Student: The target is a protein adenylyltransferase from Thermoactinomycetaceae, or possibly one domain of it, and the binder is a nanobody.

Target sequence: MTSKRLVQLMESPILGHFDLLHLQRIHWYLFQDVYEWAGQLRTETISKPPTVFCLPYFLRPQAERIFAELRSERYLTGLDAESFSDRAAYYLAEINMLHPFREGNGRAQREFIRCLGLNTGYEIDWYALDADAMLEAMIESAHRSRAKLVRMIQISLANEKPNAELIRFYRRN

Starting nanobody: DVQLQASGGGSVQAGGSLRLSCVASQNIFNFYGIGWYRQVPGSQRERVALIHGTKIVYAGSVEGRFTISRDNAKNSIYLQMNNLKPEDSAVYYCRAVLNRIYWGQGTQVTVSS

Here is the predicted structure of the unmutated complex.
């Protein structure tokens, strides 16, 4: 069910304002057939040792901080491929530490970042990446360095420069 | 810095084959991603094939006809292109990711009908 919904999003992504609500709508769409709480913020403390994620009380204020920063960077528009990859890795890592759902955070956050890429004219192809290498990069981004995550995004880009057709078709405004 | 030298382009009739080669200036064992891109005039480069770890992906337009491979001993990356079509005509570039993105110079492929 979720893999079918991911395929549907590849053709018709959920457009939004790149805020917490947008991330919640993506999660709801992906998991509506799996979890009754799809799209809802968790109320539990969660961890994947040694990583401890954002405490539930702080989810909304931390989300607001992350997404206000994204807005102040004009949603990463106007960047070259290497700069885009660096900043996209930063936000993917920040959202990963937020971890706002009980389950399904990885797929929701990757789809959110893919939508952000489309808005900037960059097509991120998560399917092109070795799954074990991507997992390692995500873990390392939490504890050591985002360098591998930056390389993962660089590898995943299907285009060298912003694609005007993607911007025309997917940019909200 | 990594330098990439692409070669093997040329002119061929539709249905023919070509093998592109890309030689790196250093050991490619530790490269995170290696691939081939192509560009027609007026367009930007598009991805044709990519190796990342154990994952290999192809553009839909070339799947089943093109094969990417690597030879670590020769620091080389290859693109075997079979059953070539006029729409495959482009400048082909190899691309590598290590600490940043590196591009080779292009090699022209021209497929006549």

Where does the nanobody sit?

Tutor: On a patch of helices and loops that includes the target's Glu82, a partly acidic stretch from Asp125 to Ala133, and a stretch from Arg151 to Asn163. Numbering is sequential along each chain, with no antibody scheme. Every verdict on binding comes from a predicted interface: structures and outcomes alike are computed, not measured. Each trial mutates the baseline, the best nanobody so far.

Student: Would the His52 to Ile variant bind the target more weakly than the baseline, or more strongly?

Tutor: Much more weakly, the prediction says. His52, in the CDR2 loop, lies against target Leu129, Asp130, Met152 and Ile155 and hydrogen-bonds to Asp130's backbone. Isoleucine's side chain cannot make that bond, which may explain the loss, though the variant has no reliable pose to inspect.

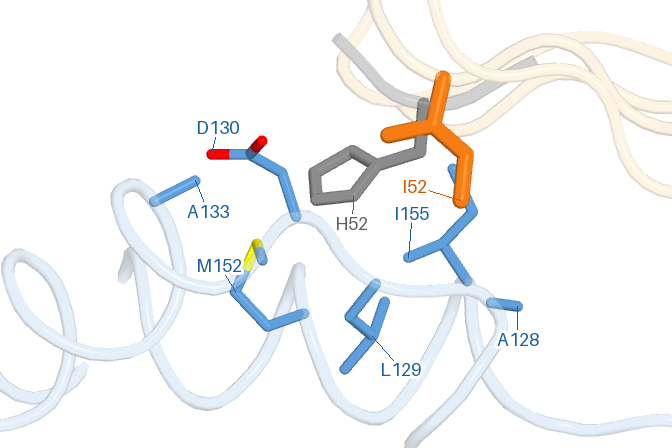
His52 to Ile, with the old side chain gray, the new one orange and target residues blue, including Leu129, Asp130 and Met152. In every panel, a dashed line is a polar contact in that particular model; the text counts only contacts that most of the models share.

Student: Does combining Thr54 to Ser, Val97 to Thr, Arg100 to Val and Ile101 to Leu disrupt association with the target?

Tutor: Yes, predicted association is severely disrupted. In the baseline, Thr54 in CDR2 hydrogen-bonds to target Asp130. In CDR3, Val97 touches target Arg151 and Ile155, Arg100 forms a salt bridge with target Glu82, and Ile101 meets target Glu82 and Gln154. The variant cannot be placed with confidence, and no single mutation can be blamed.

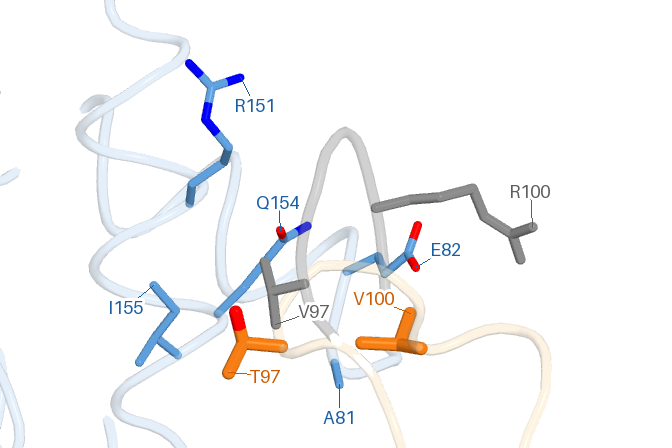
Val97 to Thr and Arg100 to Val, overlaid on the baseline pose near target Glu82, Arg151 and Ile155.

Student: Is His52 to Lys harmful or helpful?

Tutor: Very harmful, according to the model, which finds no convincing arrangement. A flexible, charged chain probably substitutes poorly for a compact ring among the target's hydrophobic Leu129, Met152 and Ile155.

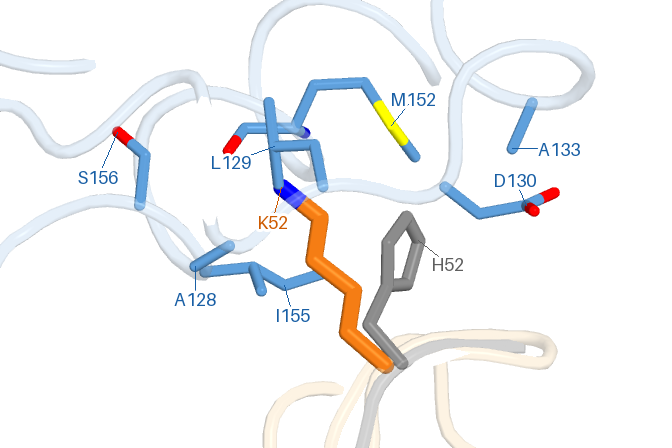
His52 to Lys, overlaid on the baseline pose near target Leu129, Asp130, Met152 and Ile155.

Student: Is the nanobody a worse binder after Leu50 to Lys?

Tutor: Yes, it is predicted to bind far worse. Leu50, in CDR2, rests against target Ile155. The new pose is uncertain, but putting a charge into that hydrophobic contact would plausibly be costly.

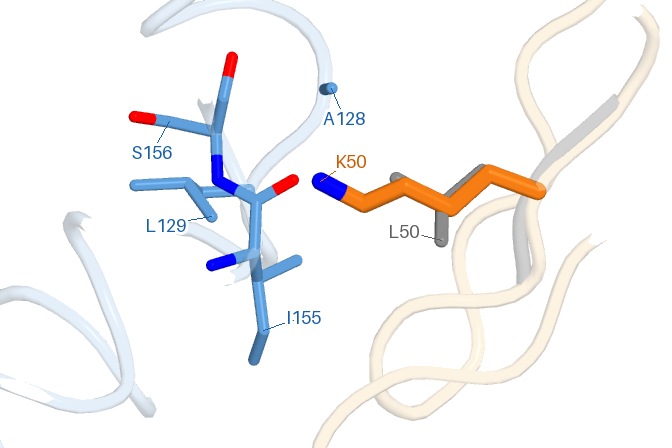
Leu50 to Lys, overlaid on the baseline pose near target Leu129 and Ile155.

Student: Would a variant with Tyr32 to Asn, Leu50 to Asp, Leu98 to Ile and Ile101 to Leu bind more weakly or more strongly?

Tutor: Far more weakly, by prediction, and without a dependable pose. In the baseline, Tyr32 in CDR1 leans on target Arg151 and hydrogen-bonds to it, while Leu98 in CDR3 only grazes it. Asp50 would again put a charge beside target Ile155, although any of the four mutations could contribute.

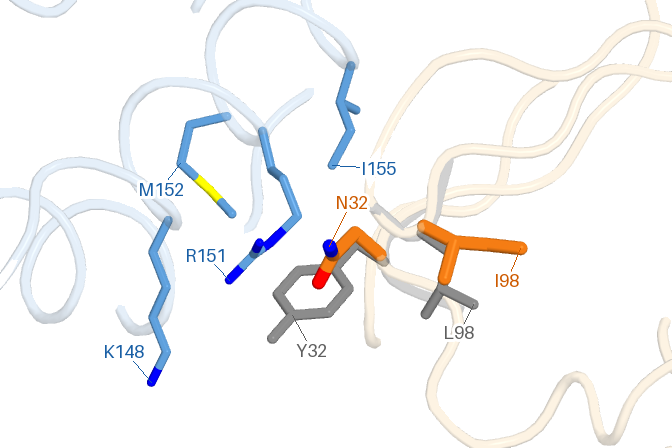
Tyr32 to Asn and Leu98 to Ile, overlaid on the baseline pose near target Lys148 and Arg151.

Student: Does Thr54 to Lys disrupt association?

Tutor: No, predicted association is strongly promoted, and this variant becomes the baseline. Threonine hydrogen-bonds to target Asp130, and lysine keeps a bond to it through its own backbone. That hardly explains so large a gain. A reasonable inference is that positive charge suits the neighbourhood of target Asp130 and Asp132.

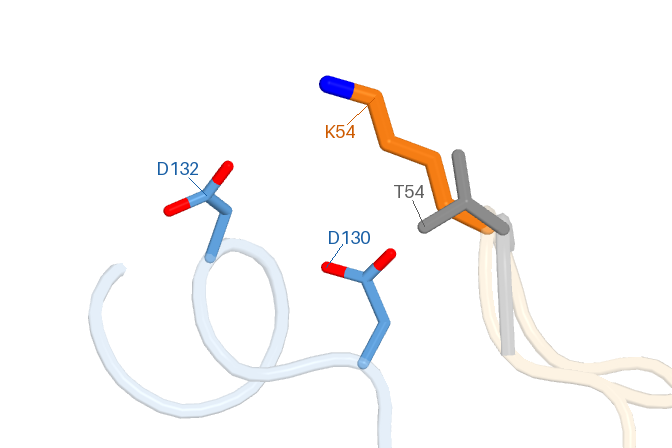
Thr54 to Lys, beside target Asp130 and Asp132.

Student: With Lys54 in place, is His52 to Asn harmful or helpful?

Tutor: Harmful, the model suggests. Asparagine keeps the bond to target Asp130's backbone and still touches target Leu129 and Ile155, but no longer fits closely against Asp130 or Met152. The nanobody's Gln44 also trades bonds to the backbones of target Glu160 and Lys161 for one to Pro162. Histidine's ring seems to supply packing that the smaller amide cannot.

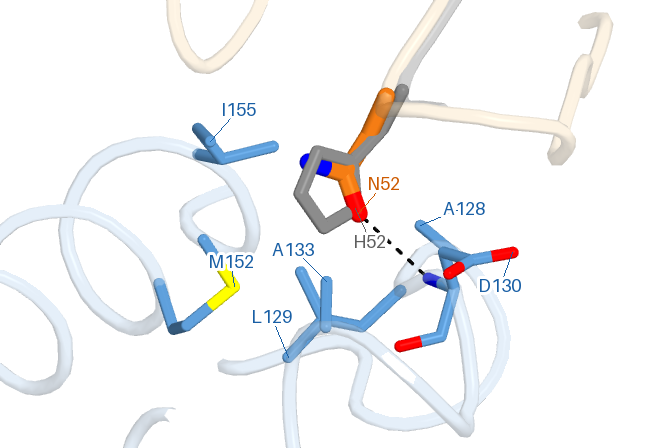
His52 to Asn, among target Leu129, Asp130, Met152 and Ile155.

Student: Is it a worse binder after Asn30 to Gly, His52 to Pro, Lys54 to Glu and Asn99 to Asp?

Tutor: Yes, it is expected to bind far worse, and its placement is unresolved. Asn30, in CDR1, has no lasting target contact, while Asn99, in CDR3, bonds through its backbone to target Arg151. Losing histidine's ring and bringing a negative charge near target Asp130 are the likelier causes, but neither is isolated here.

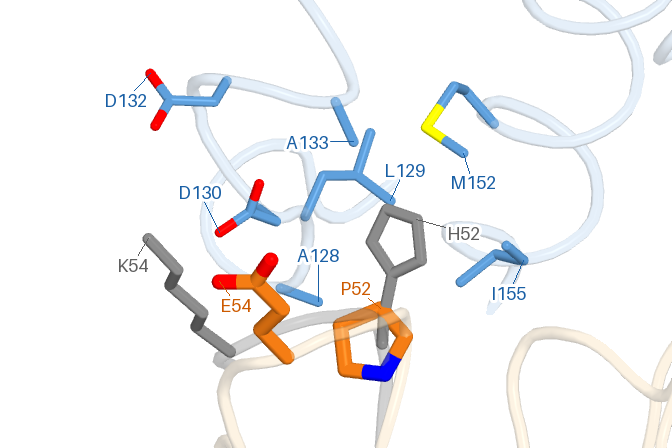
His52 to Pro and Lys54 to Glu, near target Leu129, Asp130 and Asp132.

Student: Would the Ile101 to Tyr variant bind more weakly than the baseline, or more strongly?

Tutor: Much more weakly, as modelled. Ile101 nestles against target Glu82 and Gln154, and its backbone hydrogen-bonds to Glu82. A bulky aromatic ring may not fit there, though there is no trustworthy pose to confirm it.

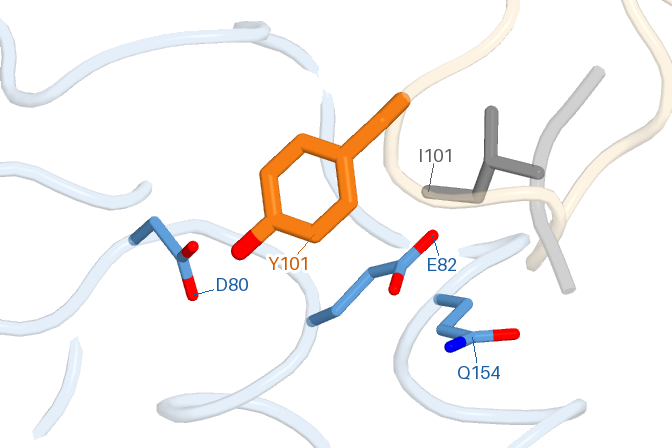
Ile101 to Tyr, overlaid on the baseline pose near target Glu82 and Gln154.

Student: Do Gly53 to Asn, Lys54 to Arg, Leu98 to Lys and Arg100 to Glu together disrupt association?

Tutor: Yes, computed association is badly disrupted, and no clear pose emerges. In this baseline, Gly53 in CDR2 only brushes target Asp130, and Leu98 and Arg100 make similarly faint contacts elsewhere. Arg54 preserves the positive charge, whereas Glu100 might repel target Glu82, but the four effects cannot be separated.

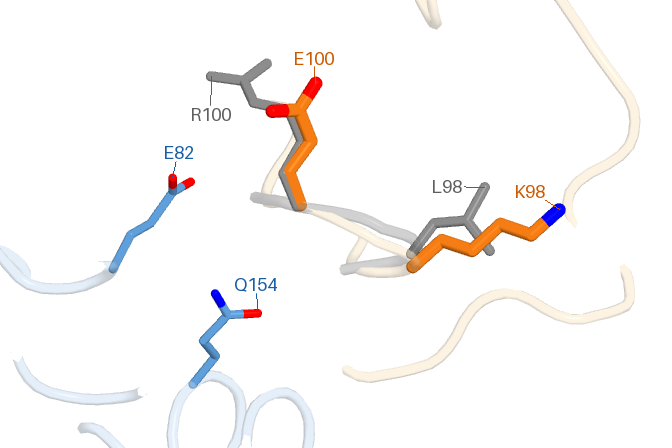
Arg100 to Glu and Leu98 to Lys, overlaid on the baseline pose with target Glu82 and Gln154.

Student: Is Tyr32 to Glu harmful or helpful?

Tutor: Helpful, going by the prediction, so Glu32 joins Lys54 in the baseline. Just before this mutation, the tyrosine lies against target Lys148 and Arg151. Glutamate instead forms a salt bridge with Arg151 and touches target Met152 and Ile155. Pairing opposite charges probably accounts for the gain.

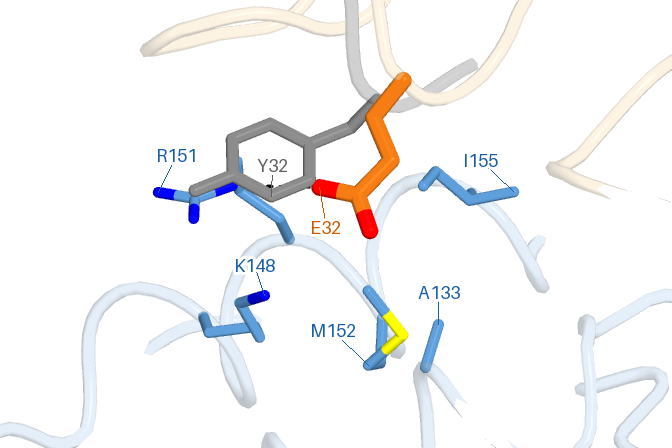
Tyr32 to Glu, near target Lys148, Arg151, Met152 and Ile155.

Student: Is the nanobody a worse binder after Leu98 to Lys alone?

Tutor: No, it is predicted to bind about the same, and the baseline keeps Leu98. Either residue merely skims target Arg151. This suggests Lys98 is not the main problem in its earlier combination, although the baseline differs.

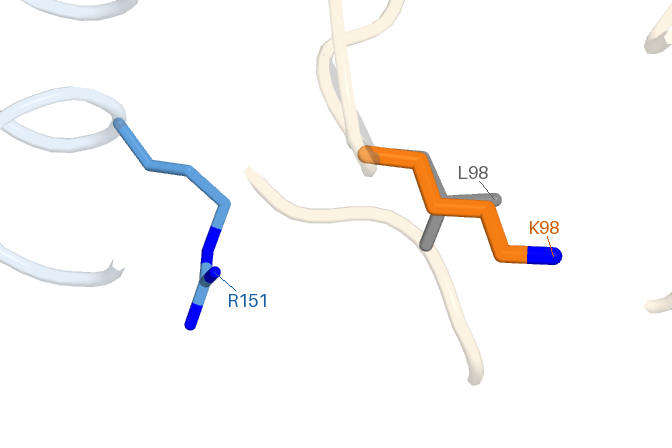
Leu98 to Lys, beside target Arg151.

Student: Would a variant with Phe29 to Leu, Phe31 to Leu, Gly53 to Lys and Val57 to Ser bind more weakly or more strongly?

Tutor: More strongly, the model indicates, and all four enter the baseline. Positions 29 and 31, in CDR1, have no persistent target contact before or after. Lys53 reaches target Asp130 and Ala133, while Ser57, in CDR2, keeps valine's contact with target Ala128 but loses Tyr127.

Elsewhere, the backbones of the nanobody's Arg45 and Leu98 gain hydrogen bonds to target Glu160 and Arg151, respectively. Glu32 shifts its packing from target Met152 to Arg151, and Lys54 loses its backbone bond to target Asp130. Another lysine by the acidic stretch is an appealing explanation, but no mutation earns the credit alone.

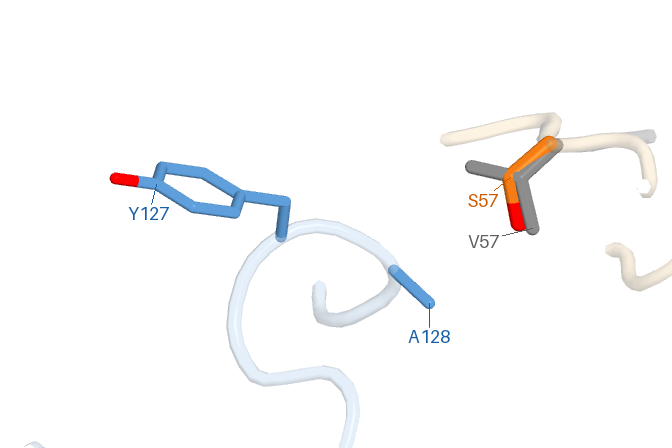
Val57 to Ser, beside target Tyr127 and Ala128.

Student: Does combining Glu32 to Tyr, His52 to Asn, Lys53 to Gly and Lys54 to Thr disrupt association?

Tutor: Yes, predicted association is greatly disrupted. Two salt bridges disappear: Glu32's with target Arg151, and one that Lys54 makes with target Asp132 in this baseline. Gly53 gives up lysine's contacts, and Asn52 again packs less fully than histidine. New hydrogen bonds from the nanobody's Thr54, Lys55 and Asn99 apparently cannot make up for these combined losses.

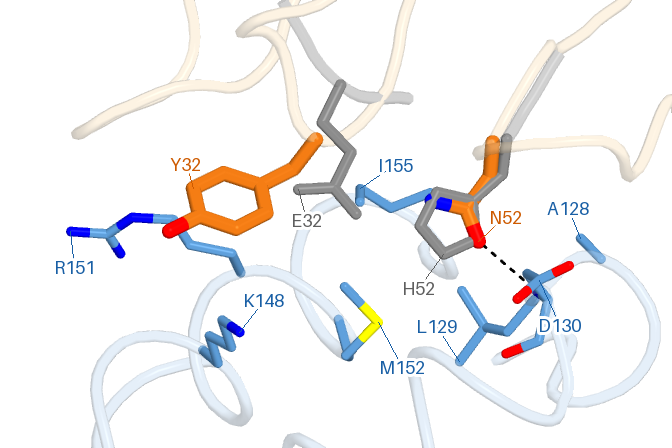
His52 to Asn and Glu32 to Tyr, near target Asp130, Lys148, Arg151 and Met152.

Student: Is His52 to Asn by itself harmful or helpful on this baseline?

Tutor: Harmful, by prediction. Its bond to target Asp130's backbone survives, but packing against target Asp130 and Met152 goes. Glu32 also loses touch with target Ile155, and Leu98 loses its bond to target Arg151. The drop is smaller than in the previous trial, suggesting that the three reversions there add harm as a group.

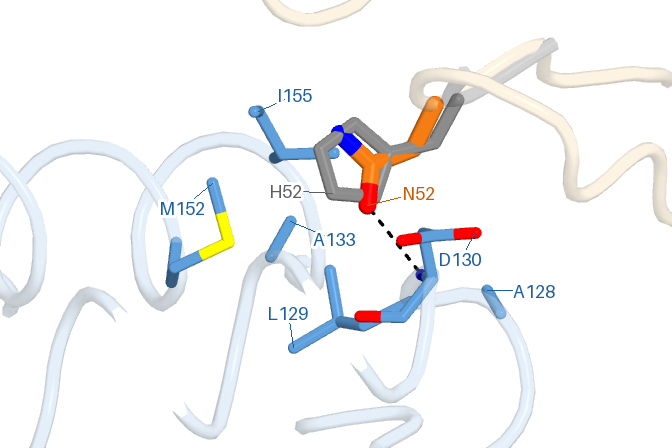
His52 to Asn, beside target Leu129, Asp130, Met152 and Ile155.

Student: Is it a worse binder after Leu50 to Pro, Lys53 to Arg, Val97 to Ile and Arg100 to Gly?

Tutor: Yes, it is computed to bind far worse. Arg53 adds a salt bridge with target Glu136, but Pro50 loses target Ile155, and Ile97 keeps Ile155 while losing target Arg151 and Gln154. Position 100 stays peripheral. Glu32 also loses target Ile155, and framework residues Tyr37 and Arg45 lose hydrogen bonds to the target's backbone. The broad loosening seems to outweigh the new charge pair, with no single culprit established.

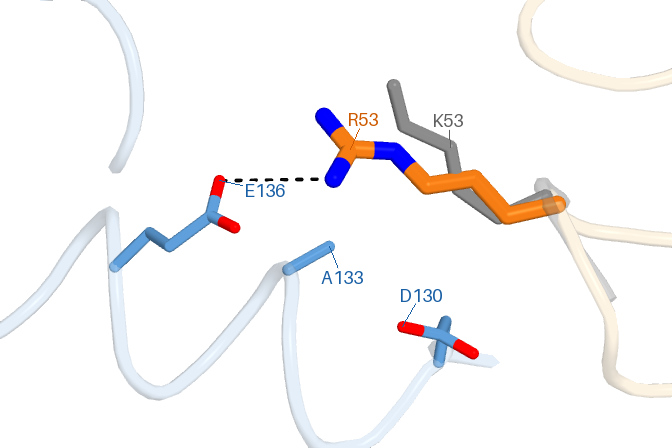
Lys53 to Arg, near target Asp130, Ala133 and Glu136.

Student: Which design comes out best overall?

Tutor: The one carrying Phe29 to Leu, Phe31 to Leu, Tyr32 to Glu, Gly53 to Lys, Thr54 to Lys and Val57 to Ser. It is predicted to bind far better than the starting nanobody, with a confidently modelled interface.

Final sequence: DVQLQASGGGSVQAGGSLRLSCVASQNILNLEGIGWYRQVPGSQRERVALIHKKKISYAGSVEGRFTISRDNAKNSIYLQMNNLKPEDSAVYYCRAVLNRIYWGQGTQVTVSS

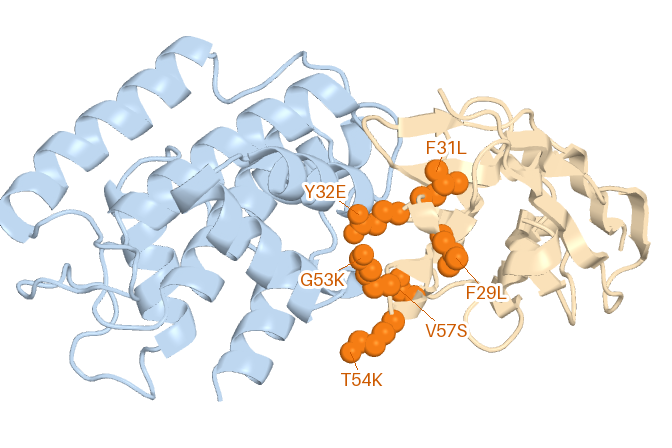
The whole final complex, with the target pale blue, the nanobody pale orange and side chains that differ from the start as orange spheres.

Student: What does this target want from a binder?

Tutor: The predictions favor close packing around target Ile155, flanked by complementary charges. The nanobody's Leu50, His52 and Val97 supply that packing, and histidine, which offers both a ring and a hydrogen bond, beats every replacement tried. For charge, they favor glutamate at 32 facing target Arg151 and lysine at 54 near target Asp130 and Asp132. Lysine at 53 fits the pattern, with less direct evidence.

They also favor keeping the aliphatic Ile101 against target Glu82 and Gln154. The nanobody's Tyr37, Gln44, Arg45, Arg47, Lys55, Arg95 and Trp103 extend the modelled interface, though no trial tests them, while position 98 tolerates lysine. The changes to avoid, on these predictions, are replacing His52, putting tyrosine at 101 and putting a charge at 50. Proline at 50 and acidic residues at 54 or 100 are suspect too, but only from combined mutations.